Researcher: Which surface of the target does the binder cover?

Modeller: A stretch of strands and connecting loops on an ASCH domain-containing protein from the Terrabacteria group. An 82-residue minibinder lays two helices across it. All structures and binding effects here are computed predictions, and none is an experimental finding.

Researcher: The target sequence is: MRCITIWQPWATLIALGEKKFETRSWATQHRDAIAIHAGKKVDKAICQKEPFRSILAKHGYTADTLPTGSVVAVCRLADCLEVTESYGETAMLESPSQSIVIGDLEKAFGLFELGRFAWELADVRRLPKPIPAKGMQGLWNWEETHDFL

The starting binder is: NEFEREIRRAREDFVEQSRIALFLFLKEVRKKIEEAERKGYSRERLMRDLMIALEHFLRVLRHLYAHLQRQERMIREKFARQ

How do they meet?

Modeller: The site runs from target T84 to D104, so residues numbered 84 or above are the target's, and lower ones are the binder's. Helix 1 lies along Y87, E89, T90 and I100 to D104. Helix 2 crosses Y87, E85, M92, E94 and P96 to S99. Each round is compared with the current lead, initially the starting binder.

Researcher: The first swap is A53S, where the helix 2 alanine rests against target Y87. Would it be expected to raise or lower binding?

Modeller: Neither; predicted binding is about unchanged, so the alanine stays. Serine only grazes Y87, while binder K32 gains a hydrogen bond to that tyrosine and V60 loses touch with E85. These small shifts may cancel.

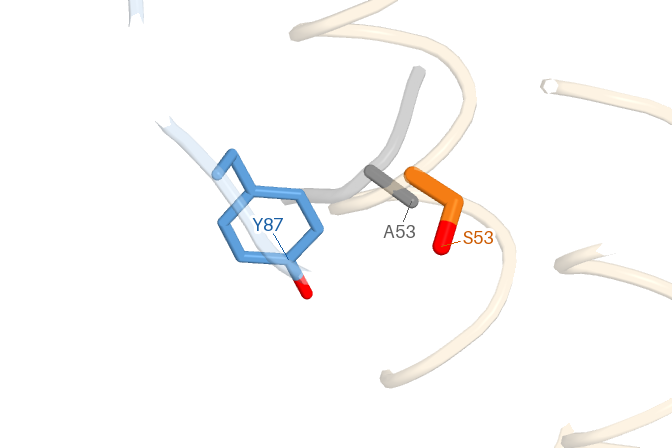
A53S beside target Y87, with the old side chain gray, the new one orange and the target's residues blue. Only one of the repeated predictions is pictured each time, with dashes for its possible hydrogen bonds; the description keeps to bonds found in a majority of the models.

Researcher: In K31M/I52V, the lysine lies against target E89 and forms a salt bridge with it, and the isoleucine touches Y87. What is the net effect?

Modeller: None is predicted, and neither swap is kept. Methionine still meets E89 without the charge pairing, and valine still reaches Y87. That suggests this salt bridge is dispensable.

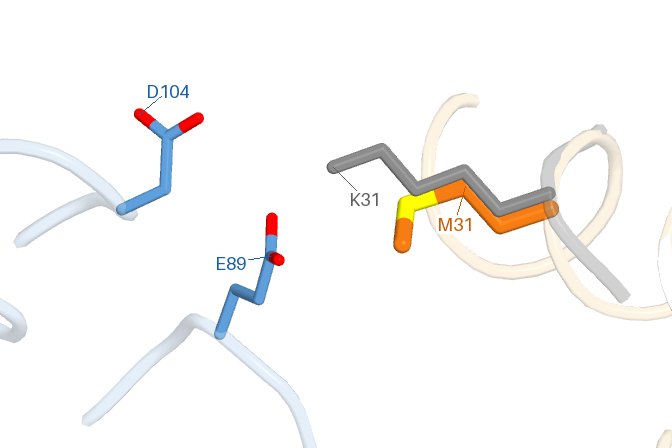
K31M with target E89 and D104.

Researcher: Does H63R improve or worsen binding? The histidine sits against target E85, M92 and E94, hydrogen bonding to E94.

Modeller: It improves predicted binding and becomes the current lead. Arginine keeps those neighbours, reaches T84, and forms salt bridges with both E85 and E94. Its long, positively charged side chain probably suits this acidic patch better than a shorter, mostly neutral histidine.

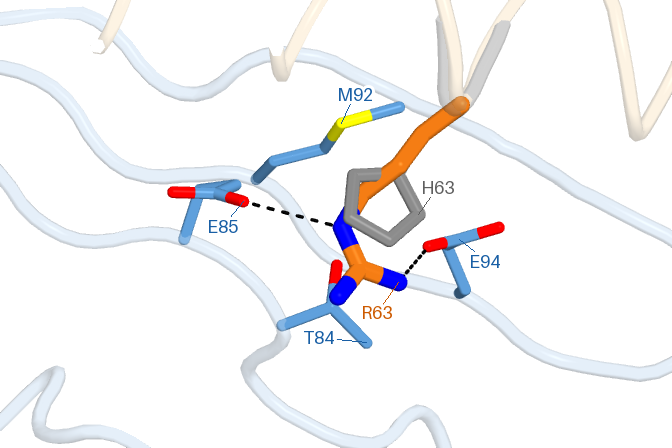
H63R among target T84, E85, M92 and E94.

Researcher: Would R59Y/H67Y outcompete the current lead? R59 has a salt bridge to target E85, and H67 lies along S97, Q98 and S99.

Modeller: No, it is predicted to lose and is dropped. Y67 adds hydrogen bonds to the backbone of S97 and Q98, and binder H56 gains one to E85. But Y59 touches E85 without a charge, and R63 lets go of T84 and E85. Losing the salt bridges to E85 may outweigh the gains, though either swap could be responsible.

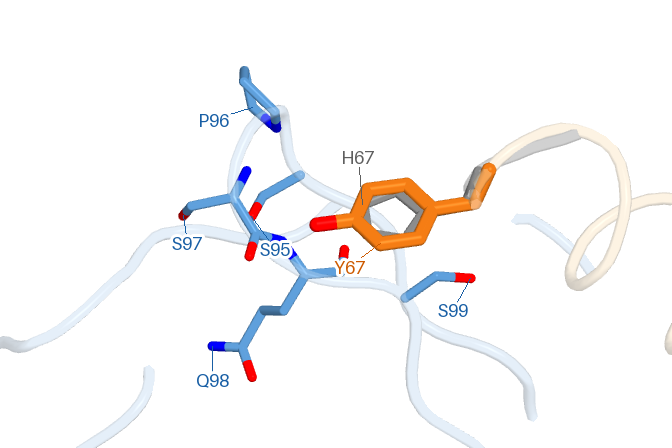
H67Y beside target S95 through S99.

Researcher: With H56F/R63H, H56 touches target Y87, and R63 bridges E85 and E94. Should binding rise or fall?

Modeller: Most likely neither, so the lead stands. Phenylalanine spreads over E85, S86, Y87 and T90. H63 makes hydrogen bonds to the glutamates in place of salt bridges, and V60 slips off E85. Since arginine beat histidine earlier, the broader contact at 56 may be compensating, but H56F is not tried alone.

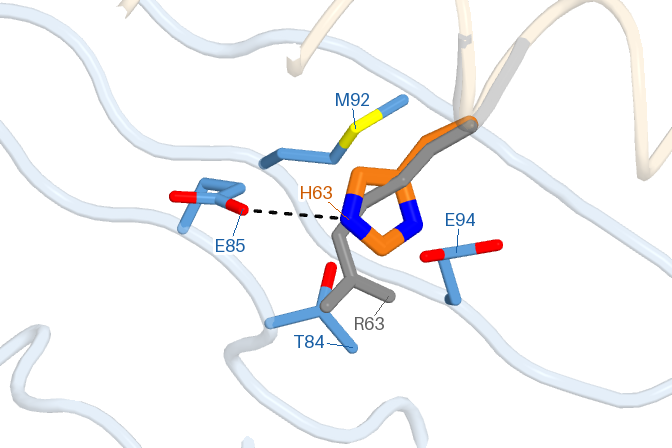
R63H with target T84, E85, M92 and E94.

Researcher: What is the net effect of L24N/H67Y? The helix 1 leucine rests on target T90 and G103, and H67 borders S97 to S99.

Modeller: A predicted loss, so both are discarded. Asparagine hydrogen bonds to T90 and the I102 backbone but leaves G103, and tyrosine again bonds to the S97 and Q98 backbone. Binder A21 picks up V101, while R63 fits less closely against E94 and Q71 loses its bond to the P96 backbone. The new hydrogen bonds may not repay the lost packing. H67Y is now in two losing pairs, though neither isolates it.

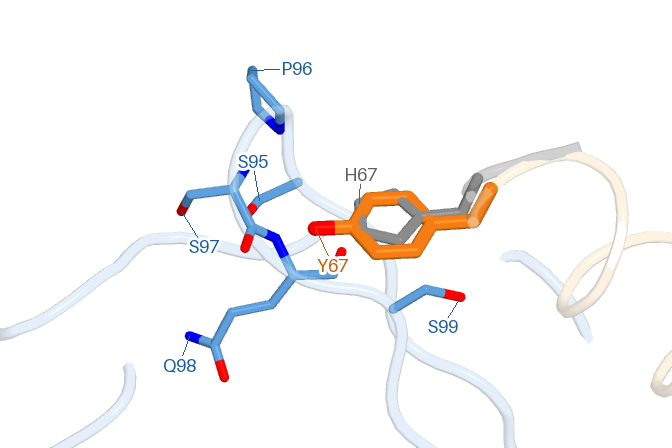
H67Y against the target segment from S95 to S99.

Researcher: Is L24M/L64F an improvement or a setback? L24 covers target T90 and G103, and L64 contacts M92 and S99.

Modeller: A setback in predicted binding, and the lead is unchanged. Methionine holds G103 but misses T90, while phenylalanine extends its contacts to I100 and V101. Both are hydrophobic, so shape may be the problem: leucine could fit better at either position.

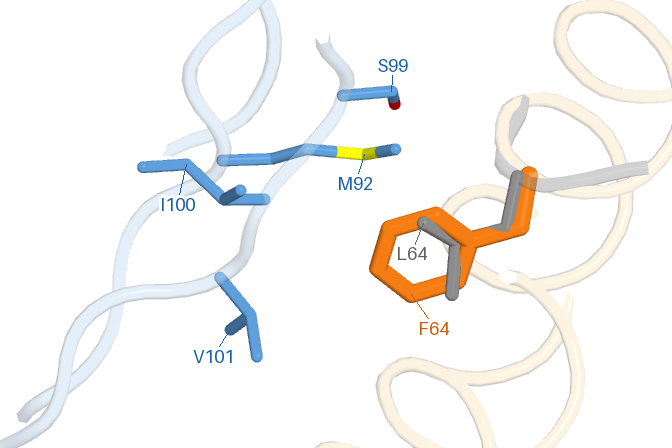
L64F near target M92, S99, I100 and V101.

Researcher: L24E/R70L replaces that same leucine over T90 and G103, plus an arginine paired with target E94. Would it outcompete the lead?

Modeller: Plausibly not; it is predicted to lose and is set aside. Glutamate still touches T90 and G103, but L70 finds no lasting partner. H67 gains a hydrogen bond to S99 as L64 withdraws from it. The cost could come from the missing salt bridge, from placing an acid on a nonpolar contact, or both.

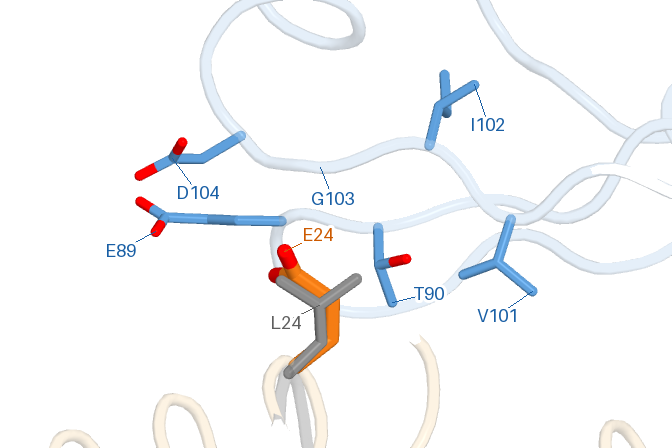
L24E with target E89, T90 and V101 through D104.

Researcher: In Q17L/L64H, the glutamine hydrogen bonds to the backbone of target V101, and the leucine sits on M92 and S99. Would you expect binding to go up or down?

Modeller: Down sharply, in the prediction, so the pair is rejected. The variant cannot be placed reliably on the target, leaving no new contacts to interpret. Leucine's side chain cannot make glutamine's hydrogen bond, and histidine brings polarity next to M92. Either could explain the drop.

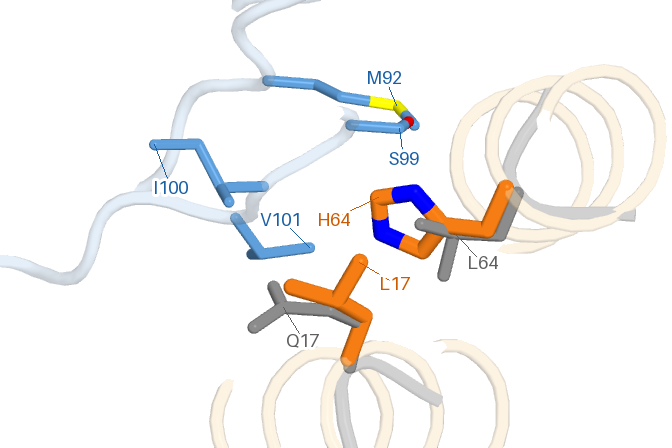
Q17L/L64H laid onto the earlier design's pose, with target M92, S99, I100 and V101.

Researcher: I20 leans on target V101. What is the net effect of I20K?

Modeller: No net effect is expected, and isoleucine remains. Lysine keeps the contact and adds a hydrogen bond to the V101 backbone. Its carbon chain can probably stand in for isoleucine.

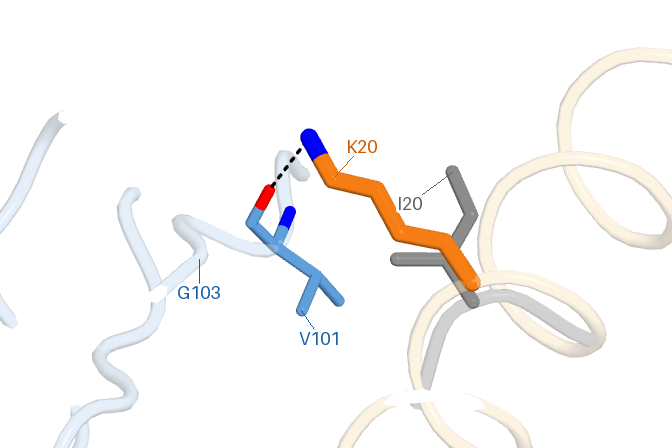
I20K beside target V101 and G103.

Researcher: Can you tell me whether L24D improves or worsens binding? Again, the leucine spans target T90 and G103.

Modeller: It greatly worsens predicted binding and is not kept. Aspartate touches T90 but loses G103. This swap stands alone, so position 24 itself matters. A short, charged side chain probably covers the patch poorly and is costly to shield from water. The losses with asparagine, methionine and glutamate also fit a preference for leucine, though each came with a second swap.

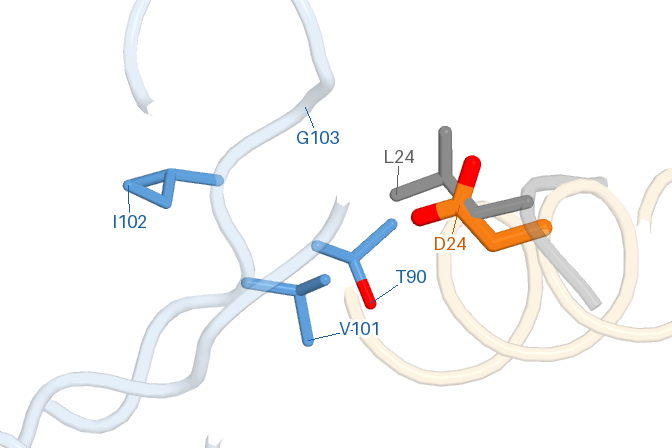
L24D with target T90, V101, I102 and G103.

Researcher: D49 only brushes target Y87. Would D49S outcompete the lead?

Modeller: Plausibly not; they look evenly matched in the prediction, so D49 stays. Serine is just as distant, and the position seems too peripheral to matter much.

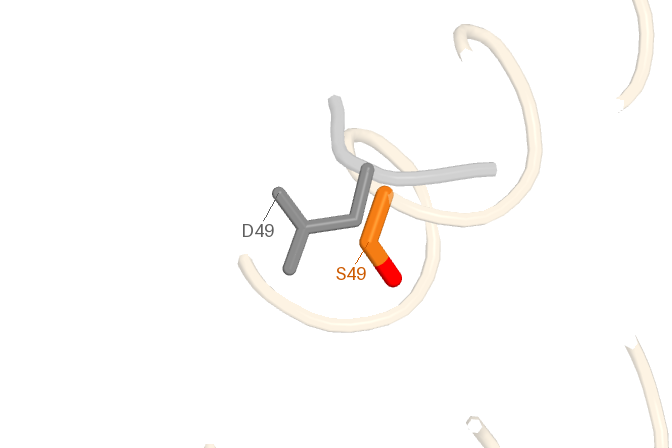
D49S, with no target residue close enough to be drawn.

Researcher: In K31R/V60M, the lysine pairs with target E89, and the valine contacts E85 and M92. Would this raise or lower binding?

Modeller: Raise it, most likely, and both swaps join H63R in the current lead. Arginine lies against E89 without the salt bridge. Methionine keeps E85 and M92 and stretches to T90 and V101, linking the target's strands. That fuller hydrophobic packing is a plausible cause, but neither swap is tried alone.

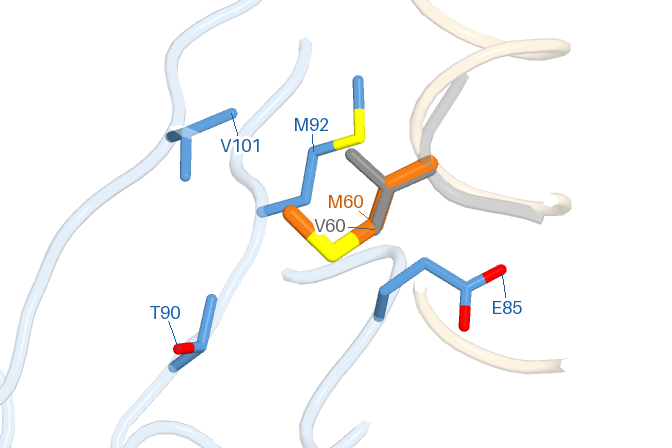
V60M among target E85, T90, M92 and V101.

Researcher: M74 has no lasting contact with the target. What does M74R do overall?

Modeller: It has no predicted net effect and is not carried forward. Arginine makes no stable contact either, so its charge presumably has nothing to pair with.

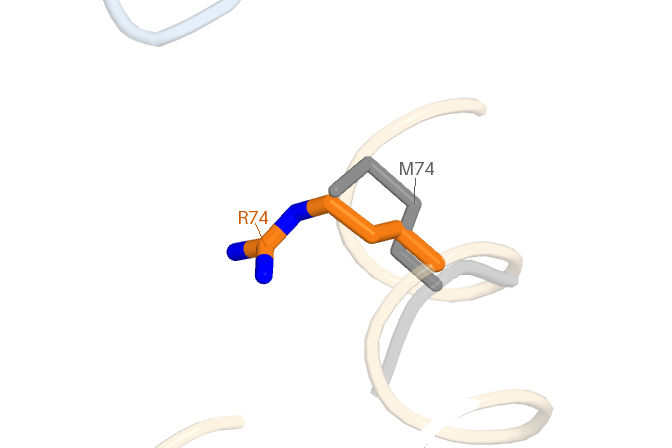
M74R, with no target residue near enough to show.

Researcher: E28 lies against target Y87. Is E28M better or worse?

Modeller: Neither; it looks neutral in the model, and the lead holds. Methionine still touches Y87. R31 gains a salt bridge to D104, while M60 loses T90, which may be an even trade.

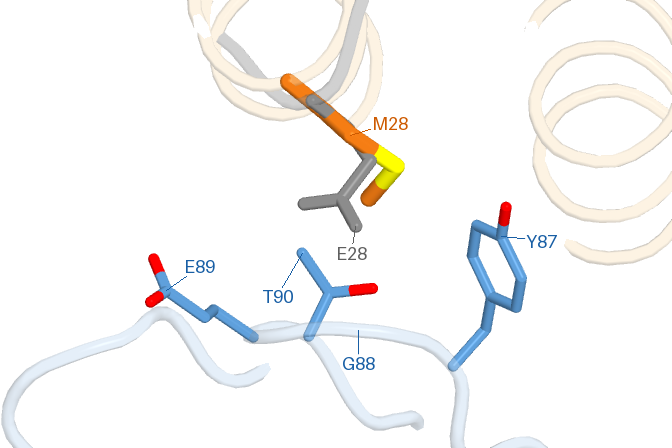
E28M alongside target Y87, G88, E89 and T90.

Researcher: I52 also rests on target Y87. Would I52E beat the lead?

Modeller: Probably not; predicted binding is about level, so isoleucine stays. Glutamate maintains the Y87 contact, although L24 loses T90. This edge of the interface may be exposed enough to accept a charge.

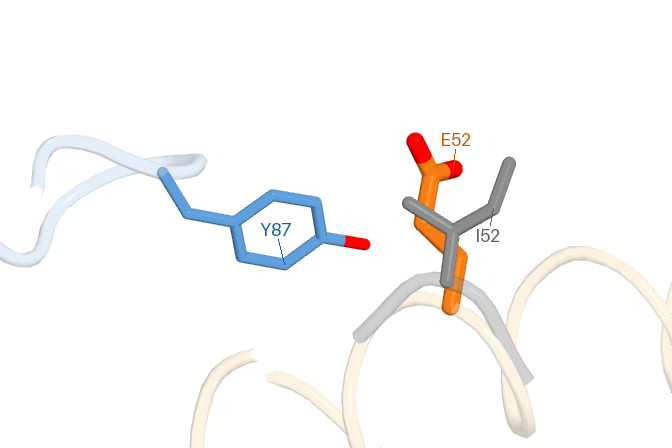
I52E next to target Y87.

Researcher: E37 makes no consistent target contact. Would E37R be expected to raise or lower binding?

Modeller: Neither, most likely, and it is not adopted. Arginine also stays clear of the target, which probably explains why reversing the charge matters little. L24 again loses T90 with no evident cost, so that contact alone cannot account for the leucine's importance.

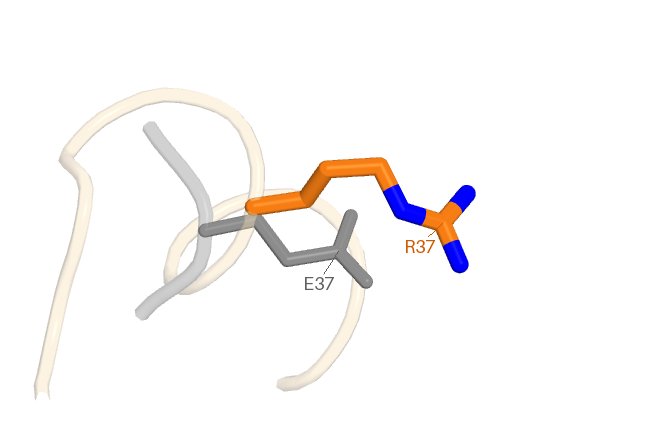
E37R, with no target residue within drawing range.

Researcher: R31 lies against target E89. What is the net effect of R31P?

Modeller: A predicted loss, so arginine is retained. Proline has no dependable contact with the target. It also lacks the backbone NH that a helix needs, so it may distort helix 1. Lysine, methionine and arginine, by contrast, all suit a helix and reach E89.

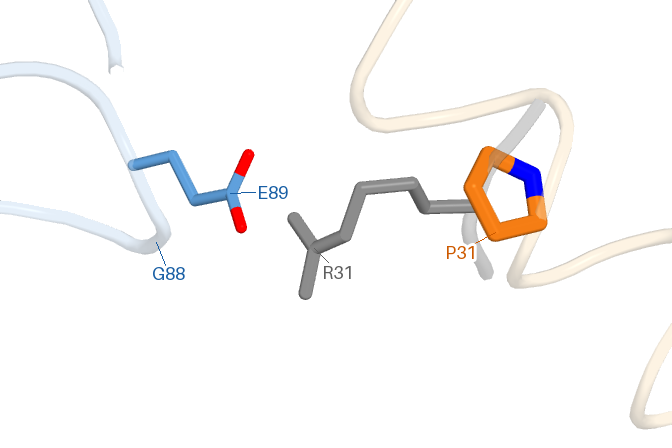
R31P near target G88 and E89.

Researcher: In I20L/H67F, the isoleucine touches target V101, and the histidine runs along S97 to S99. Does the pair improve or worsen binding?

Modeller: Neither; it is predicted to be neutral and is left out. Leucine keeps V101, and phenylalanine adds E94 and P96 to the histidine's contacts. However, R63 loses E94, salt bridge included, and L64 loses S99. The ring may gain only as much as its neighbours give up.

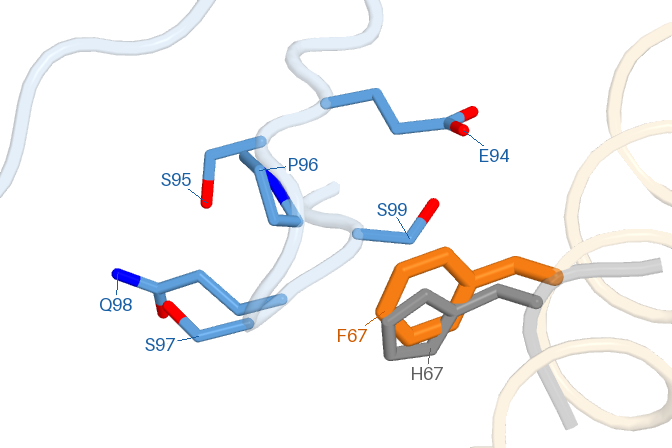
H67F with target E94 through S99.

Researcher: Which design is best overall?

Modeller: The one carrying K31R/V60M/H63R. It is predicted to bind far better than the starting binder, with a confidently modelled interface.

Its sequence is: NEFEREIRRAREDFVEQSRIALFLFLKEVRRKIEEAERKGYSRERLMRDLMIALEHFLRMLRRLYAHLQRQERMIREKFARQ

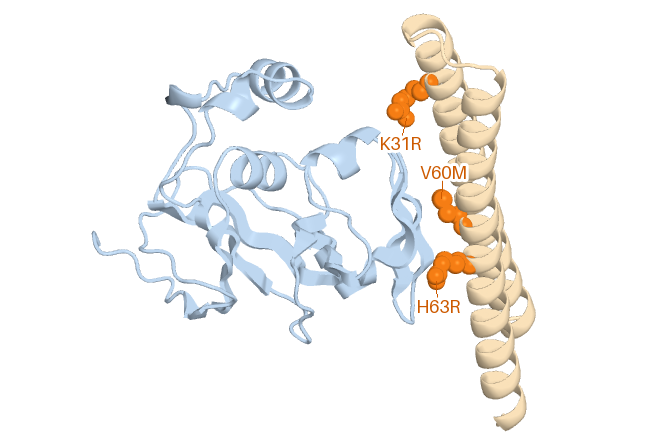
The whole final complex, with the target pale blue, the binder pale orange and the side chains that differ from the start as orange spheres.

Researcher: So what does this target want from a binder?

Modeller: The predictions favor a hydrophobic centre flanked by positive charge. The centre has leucine at binder position 24 over target T90 and G103, methionine at 60 reaching T90, M92 and V101, and leucine at 64 on M92 and S99. Arginine at 63 spans target E85 and E94, supported by R59 and R70, while Q17 hydrogen bonds to the V101 backbone and K27 pairs with D104. The clearest evidence is for 24 and 63. Positions 17, 59, 60, 64 and 70 change only in pairs, and 27 is never varied.

Positions 20, 28, 52 and 53 look tolerant of the swaps tried, and changes at 37, 49 and 74 bring no predicted benefit. Position 31 seems to want a long side chain that suits a helix. The predictions argue against aspartate at 24 and proline at 31 and, less firmly, against other replacements for L24 or L64, tyrosine at 67, and removing Q17 or the arginines facing the target's glutamates. Extra hydrogen bonds are not enough to raise predicted binding when packing or charge pairing is lost nearby.